Reshaping a minibinder against XisI

The target is XisI, a protein from Bacteroidota. Its site runs from a strand surface around Lys50 and Leu52, across a polar stretch from Asn72 to Arg77, to a patch formed by Pro98, Ile101 and Tyr104.

Target sequence: MEKIKQYQQIIASTLKEYATSNVPGMEDEVLLDFENNHFQLVTVGWNDGKYLFLPLFHLDIKPDGKIWLMVNNTDVRIAEVLVTKGVPRMDIVLGFQPQAIREYSDYAAA

The starting binder has 65 residues and three helices: STAPERAIEARHQRRLALVRAYLAEHPGNPAIEILLEAVENNPGGGTYDEVRDYLEAIVKAEEAQ

Modelled complex:
Amino acid sequence: MEKIKQYQQIIASTLKEYATSNVPGMEDEVLLDFENNHFQLVTVGWNDGKYLFLPLFHLDIKPDGKIWLMVNNTDVRIAEVLVTKGVPRMDIVLGFQPQAIREYSDYAAA
Amino acid sequence: STAPERAIEARHQRRLALVRAYLAEHPGNPAIEILLEAVENNPGGGTYDEVRDYLEAIVKAEEAQ
Repeated sequence: MEKIKQYQQIIASTLKEYATSNVPGMEDEVLLDFENNHFQLVTVGWNDGKYLFLPLFHLDIKPDGKIWLMVNNTDVRIAEVLVTKGVPRMDIVLGFQPQAIREYSDYAAA
Repeated sequence: STAPERAIEARHQRRLALVRAYLAEHPGNPAIEILLEAVENNPGGGTYDEVRDYLEAIVKAEEAQ
């Protein structure tokens, strides 16, 4: 409850920090659904004559208060960024990996 | 293609090459095979460094028997 609101603020701040597109024609947009705990950074626009809509980050906060990383299309180690902002590793799940692989990390398996 | 798509494809290929190199050195390792399939199916599944960290941990666990 208080933890979930703290994590919402950490996630929102983090996504805003990375919403800094330098790619011509592309805009980075932060999408925040505090009611349902879905958070996304997307890039969208026309670049080199082609149209693109692409999620760069997607994060969920689950009812148990853990943060699930569902998409990372960047070179940023976003789980480690969350750790530096005070999120314990055991409250972070690398959801884009199969559960069998998650046990080989310092993050939570579920 | 767009510049973001090219960056994603380059990272995708680097991650695939890394996992394939580890599998060649550890043939039949079931966790590495699972990781290869996951990387093949999801270019948006994290960074090169995160995949390398998984591979190192998988190999360490195998060597510890």

All structures and binding effects here are computed, with none measured in a laboratory. Each variant carries one or two swaps in the binder and is compared with the reference, the best design up to that point.

With Glu5Ala+Arg11Leu, the binder is predicted to hold the target far more loosely. In helix 1, Arg11 donates a hydrogen bond to the backbone of target Asn73 and forms a salt bridge with target Asp75; leucine can only rest against this loop. Ala5 also loses most of the glutamate's contact with target Leu52. The lost polar bonds are a likely cause, though the swaps are not separated.

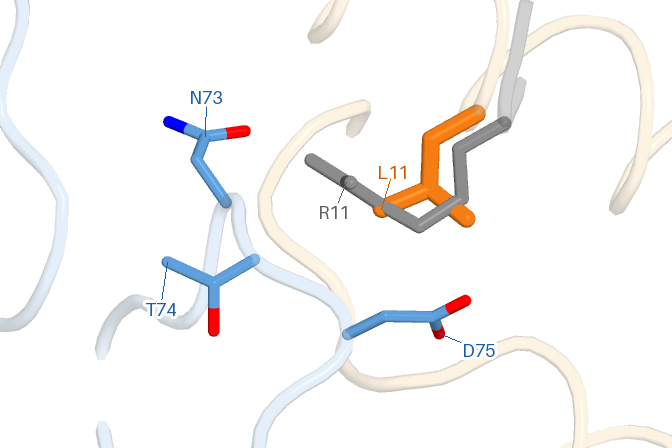
Arg11Leu beside target Asn73, Thr74 and Asp75, with the old side chain gray, the new one orange and target residues blue. Dashes in these pictures mark polar contacts in a single prediction; the text goes by what most predictions agree on, which may be fewer bonds.

Trying Ile34Val+Asn42Thr leaves modelled binding about steady. The shorter valine in helix 2 keeps contact with target Ile101 but no longer reaches Pro98, while binder position 42 only grazes target Phe96 either way. The starting design remains the reference.

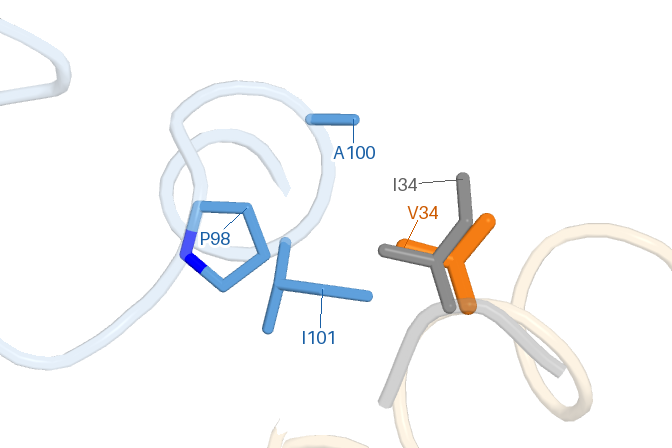
Ile34Val near target Pro98 and Ile101.

If Tyr54Leu is introduced, binding is expected to improve. This helix 3 position keeps its contacts with target Gln97, Ile101, Tyr104 and Ser105 while giving up Leu94. Elsewhere, binder Ala61 comes to rest on target Tyr104, and binder Gly45 loses a hydrogen bond to target Gln97. A compact nonpolar side chain may let the helix settle more comfortably, although the contacts alone do not establish why. This variant becomes the reference.

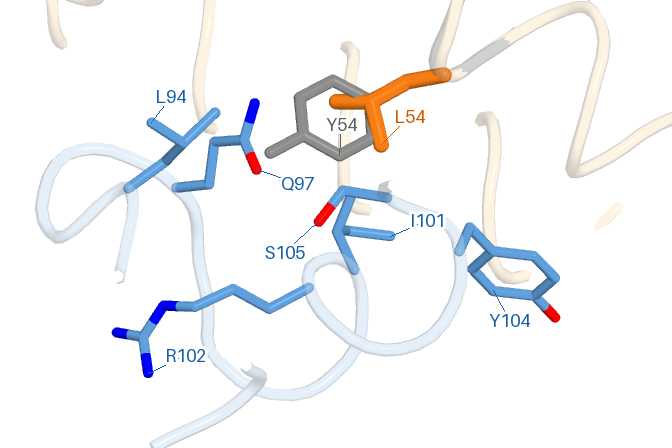
Tyr54Leu among target Leu94, Gln97, Ile101, Tyr104 and Ser105.

Glu50Ala+Leu54Met gives a looser predicted grip. Binder Glu50 has only glancing contacts, and alanine has no steady ones. Met54 still meets target Gln97, Ile101 and Ser105, but both it and binder Ala61 are now out of contact with target Tyr104. Losing that aromatic surface may be the cost, though either swap could contribute.

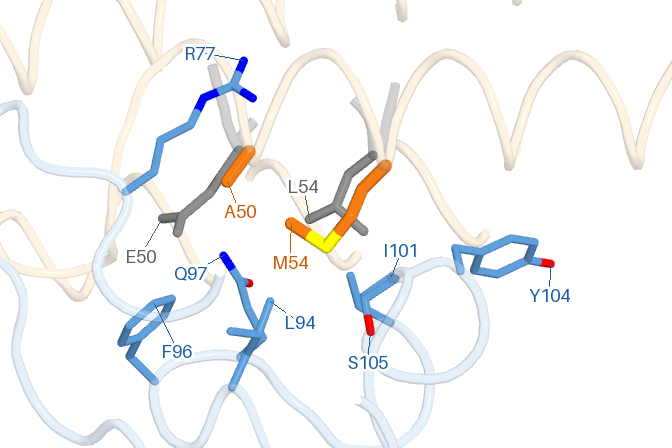
Glu50Ala+Leu54Met with target Arg77, Gln97, Ile101 and Tyr104.

With Pro4Ala+Ile34Ala, binding drops sharply in the model. Near the start of helix 1, the Pro4 ring lies against target Val23 and Leu52, whereas alanine finds no lasting contact. Ala34 keeps target Ile101 but loses Pro98, and the backbone of binder Ala3 loses its hydrogen bond to target Asn47. Stripping nonpolar surface from two separate patches plausibly explains the drop.

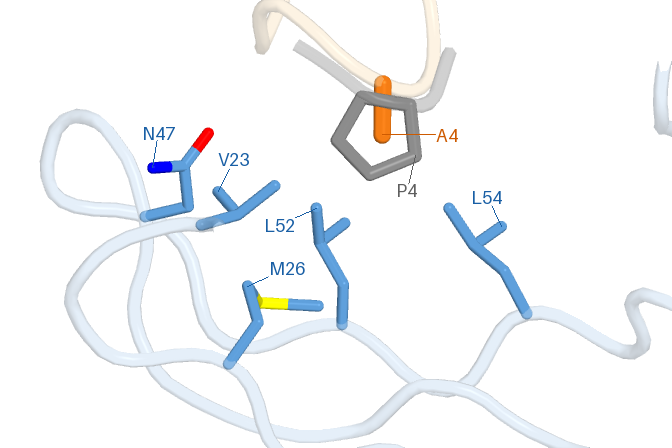
Pro4Ala near target Val23 and Leu52.

Introducing Gly45Ser+Leu54Phe should leave binding about the same, according to the prediction. Phe54 adds target Leu94 to the leucine's contacts, and Ser45, in the loop before helix 3, lies against target Phe96 and bonds through its backbone to Gln97. However, binder Gly46 loses its backbone bond to target Asn72, and binder Ala61 leaves target Tyr104. Gains and losses may cancel, and the reference stays.

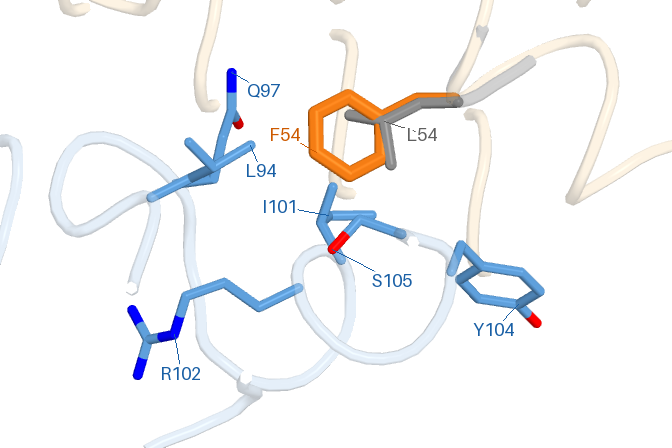
Leu54Phe among target Leu94, Gln97, Ile101 and Tyr104.

The Ala3Glu+Ile34Leu variant is computed to bind more tightly. Glu3 keeps the backbone hydrogen bond to target Asn47, and its longer side chain adds contact with target Val23. Leu34 touches the same target residues as isoleucine, Pro98 and Ile101, perhaps with a better fit. Neither swap can take the credit alone, and both pass into the new reference.

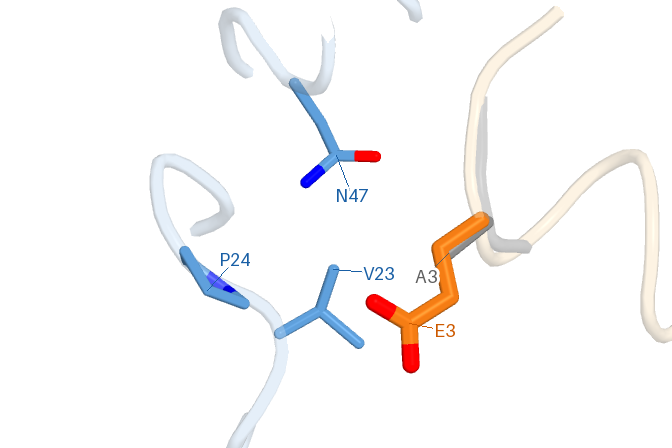
Ala3Glu near target Val23 and Asn47.

Trying Arg11Ile+Leu34Glu lowers binding, per the model. Ile11 sits against target Thr74 and Asp75 but cannot supply the arginine's hydrogen bond to the backbone of Asn73. Glu34 still reaches target Pro98 and Ile101, placing a charge against nonpolar side chains. Both look like chemical mismatches, and a new salt bridge from binder Glu5 to target Lys50 does not make up the difference.

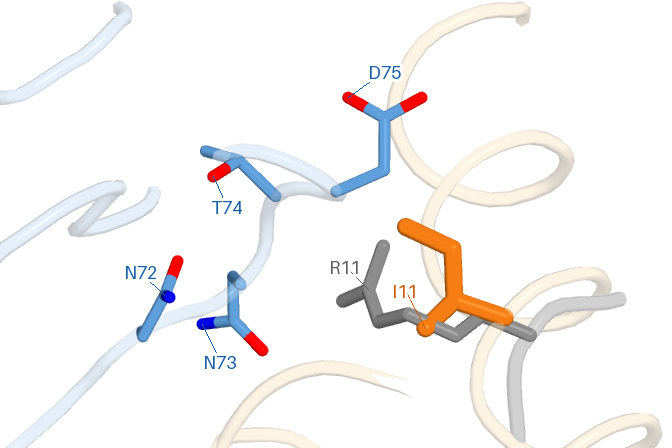
Arg11Ile beside target Asn73, Thr74 and Asp75.

If Gly44Ile+Ala61Glu goes in, predicted binding improves. Loop residue Gly44 offers only a backbone-to-backbone hydrogen bond with target Asn72; isoleucine keeps it and adds side-chain contact with target Val71 and Asn73. Glu61 lies on target Tyr104, as alanine does. Binder Glu5 gains a salt bridge to target Lys50 and binder Arg11 another bond to target Asn73, while binder Glu3 loses its contacts and binder Arg6 its bridge to target Asp48. The added packing at 44 is a plausible contributor, and both swaps join the reference.

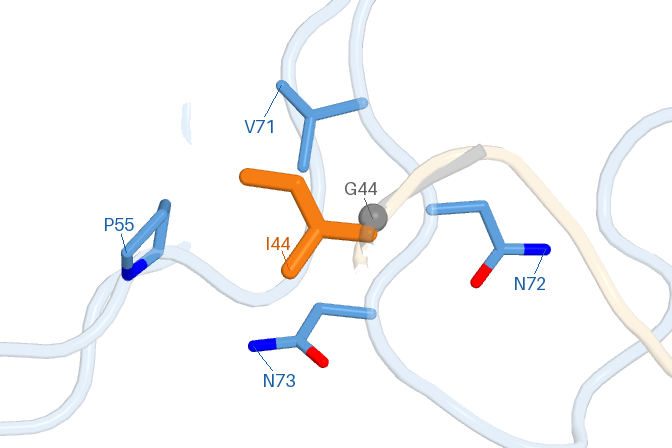
Gly44Ile near target Val71, Asn72 and Asn73.

Thr2Asn+Glu5Lys loosens the modelled interaction. Binder Thr2 rests on target Lys50 and Leu52, which asparagine only brushes. Lys5 keeps contact with target Leu52, but the charge reversal removes the salt bridge to Lys50. This corner seems to favor close packing and an acidic partner for the target's lysine.

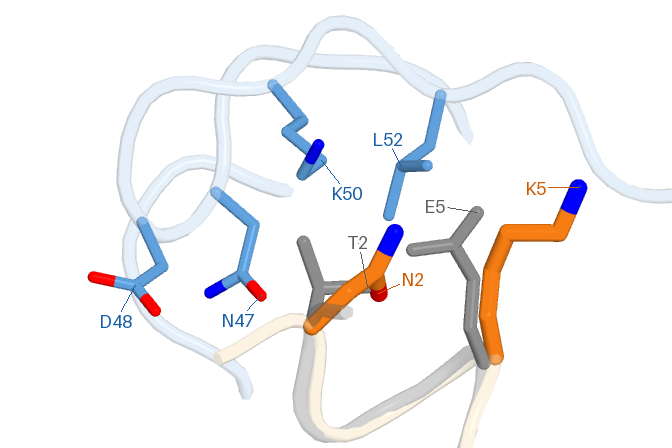
Thr2Asn+Glu5Lys near target Lys50 and Leu52.

With Glu50Asp+Leu54Ile, computed binding holds roughly level. Asp50 turns a marginal contact into a salt bridge with target Arg77, while Ile54 keeps target Ile101 and Ser105 but loses Gln97 and Tyr104. Binder Asp53 also ends up near the like charge of target Asp106. The new bridge may offset these costs, and the reference is unchanged.

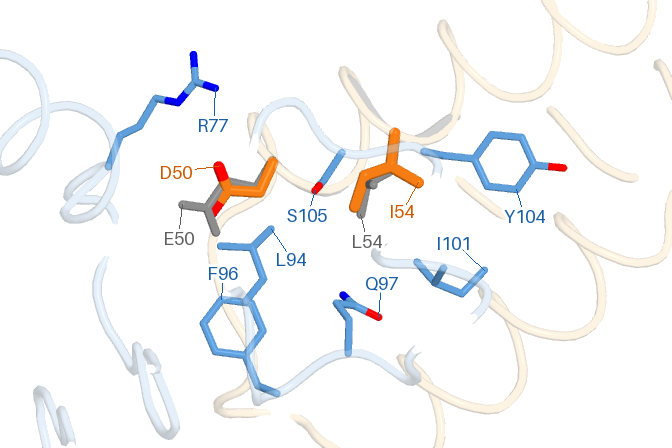
Glu50Asp+Leu54Ile with target Arg77, Gln97, Ile101 and Tyr104.

If Leu54Glu is introduced alone, binding is predicted to weaken. Glutamate gains a hydrogen bond to target Gln97 and still touches Ile101, but loses Tyr104 and Ser105. One hydrogen bond probably cannot repay the lost packing and the cost of drawing a carboxylate away from water.

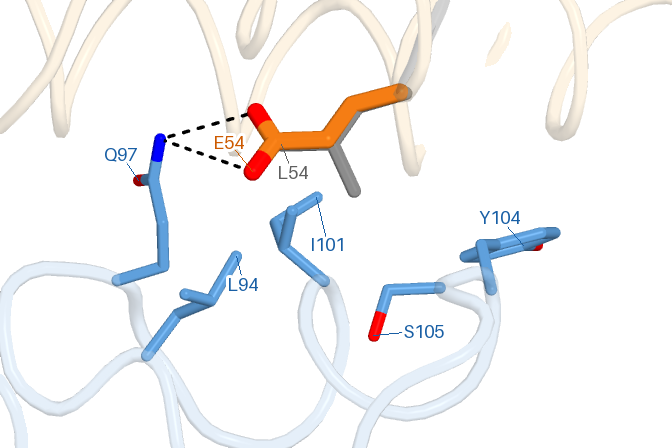
Leu54Glu among target Gln97, Ile101, Tyr104 and Ser105.

Ile44Met+Asp49Asn is also modelled as binding more loosely. Met44 keeps all of the isoleucine's contacts and adds target Pro55, while Asn49 in helix 3 still lies against target Arg77. The contacts do not explain the decline. Removing a negative charge beside the arginine, or adding a more flexible side chain to the loop, could each play a part.

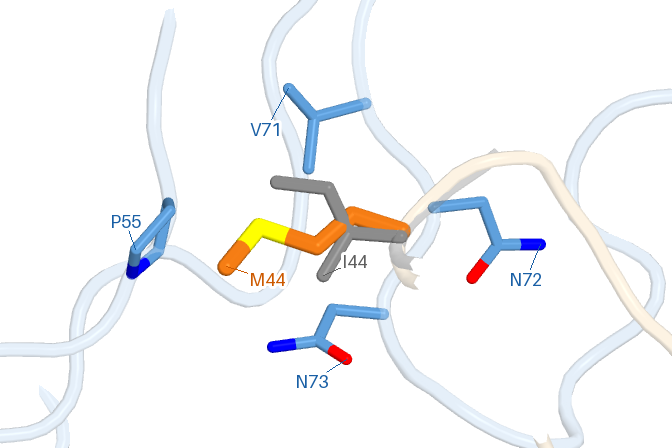
Ile44Met near target Pro55, Val71, Asn72 and Asn73.

Trying Leu34Met+Glu50Met sends predicted binding steeply down. In the reference, Leu34 covers target Pro98 and Ile101, and Glu50 lightly touches the region around target Arg77. The variant cannot be placed on the target with confidence, so there are no reliable new contacts from which to assign a cause.

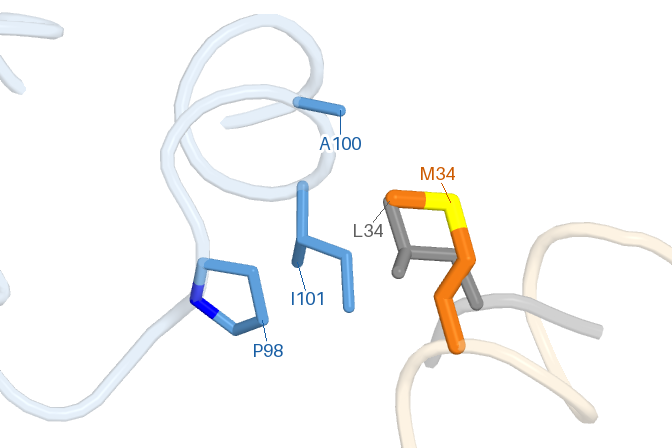
Leu34Met with target Pro98 and Ile101.

If Ile44Asp is introduced, weaker binding is expected. Aspartate keeps the backbone bond to target Asn72 and adds a hydrogen bond to Asn73, but loses Val71. Binder Arg11 gives up its bond to the side chain of target Asn73, although binder Glu3 and Arg6 recover their earlier contacts. This single swap suggests that nonpolar packing serves position 44 better than an extra polar bond.

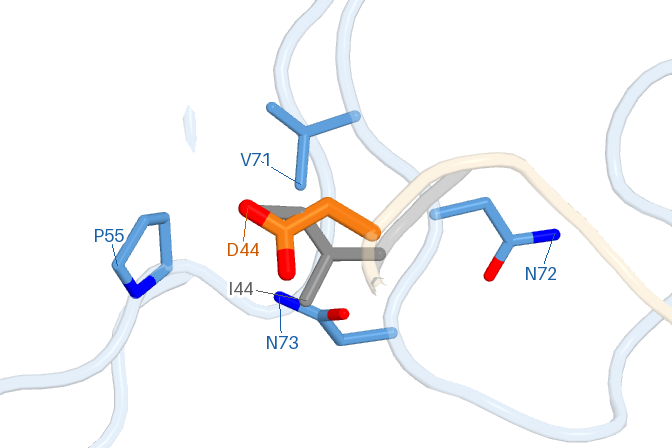
Ile44Asp near target Val71, Asn72 and Asn73.

Arg11His makes the predicted binding much looser. Arginine bonds to both the backbone and side chain of target Asn73, lies against Thr74 and forms a salt bridge with Asp75. Histidine retains just a hydrogen bond to Asp75. Shorter and mostly uncharged, it apparently cannot span the loop, and this time no second swap shares the blame.

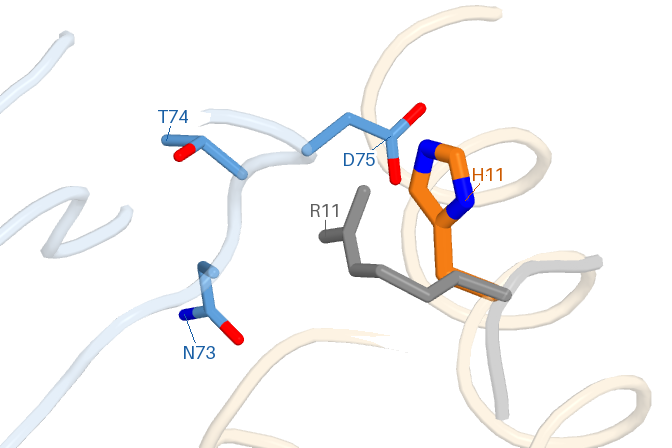
Arg11His beside target Asn73, Thr74 and Asp75.

The best design overall carries Ala3Glu+Ile34Leu+Gly44Ile+Tyr54Leu+Ala61Glu. It is predicted to bind far better than the start, with a confidently modelled interface.

Final sequence: STEPERAIEARHQRRLALVRAYLAEHPGNPAIELLLEAVENNPIGGTYDEVRDLLEAIVKEEEAQ

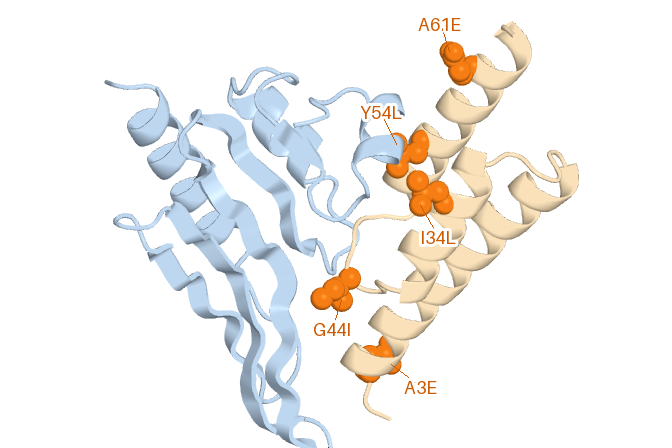
The final complex, with the target pale blue, the binder pale orange and the changed side chains as orange spheres.

The predictions favor a binder that meets the target's polar loop with arginine at position 11, reaching from target Asn73 to Asp75. Next to it, they favor isoleucine at binder position 44 against target Val71, with the backbone at 44 and 46 bonded to target Asn72. Target Arg77 is met by binder Asp49 and Asp53, though their separate worth is untested.

On the target's Pro98, Ile101 and Tyr104 patch, the predictions favor leucine at binder positions 34 and 54. Phenylalanine or isoleucine at 54 also holds level when paired with another swap. At the strand end, the preferred arrangement has binder Thr2 and Pro4 against target Leu52 and binder Glu5 paired with target Lys50, evidence that also comes from paired swaps.

The clearest things to avoid are replacing binder Arg11 and putting acidic side chains at 44 or 54. Every methionine tried also comes with weaker predicted binding, though never in isolation. Across this site, a new hydrogen bond appears to be a poor trade for well-placed nonpolar contact.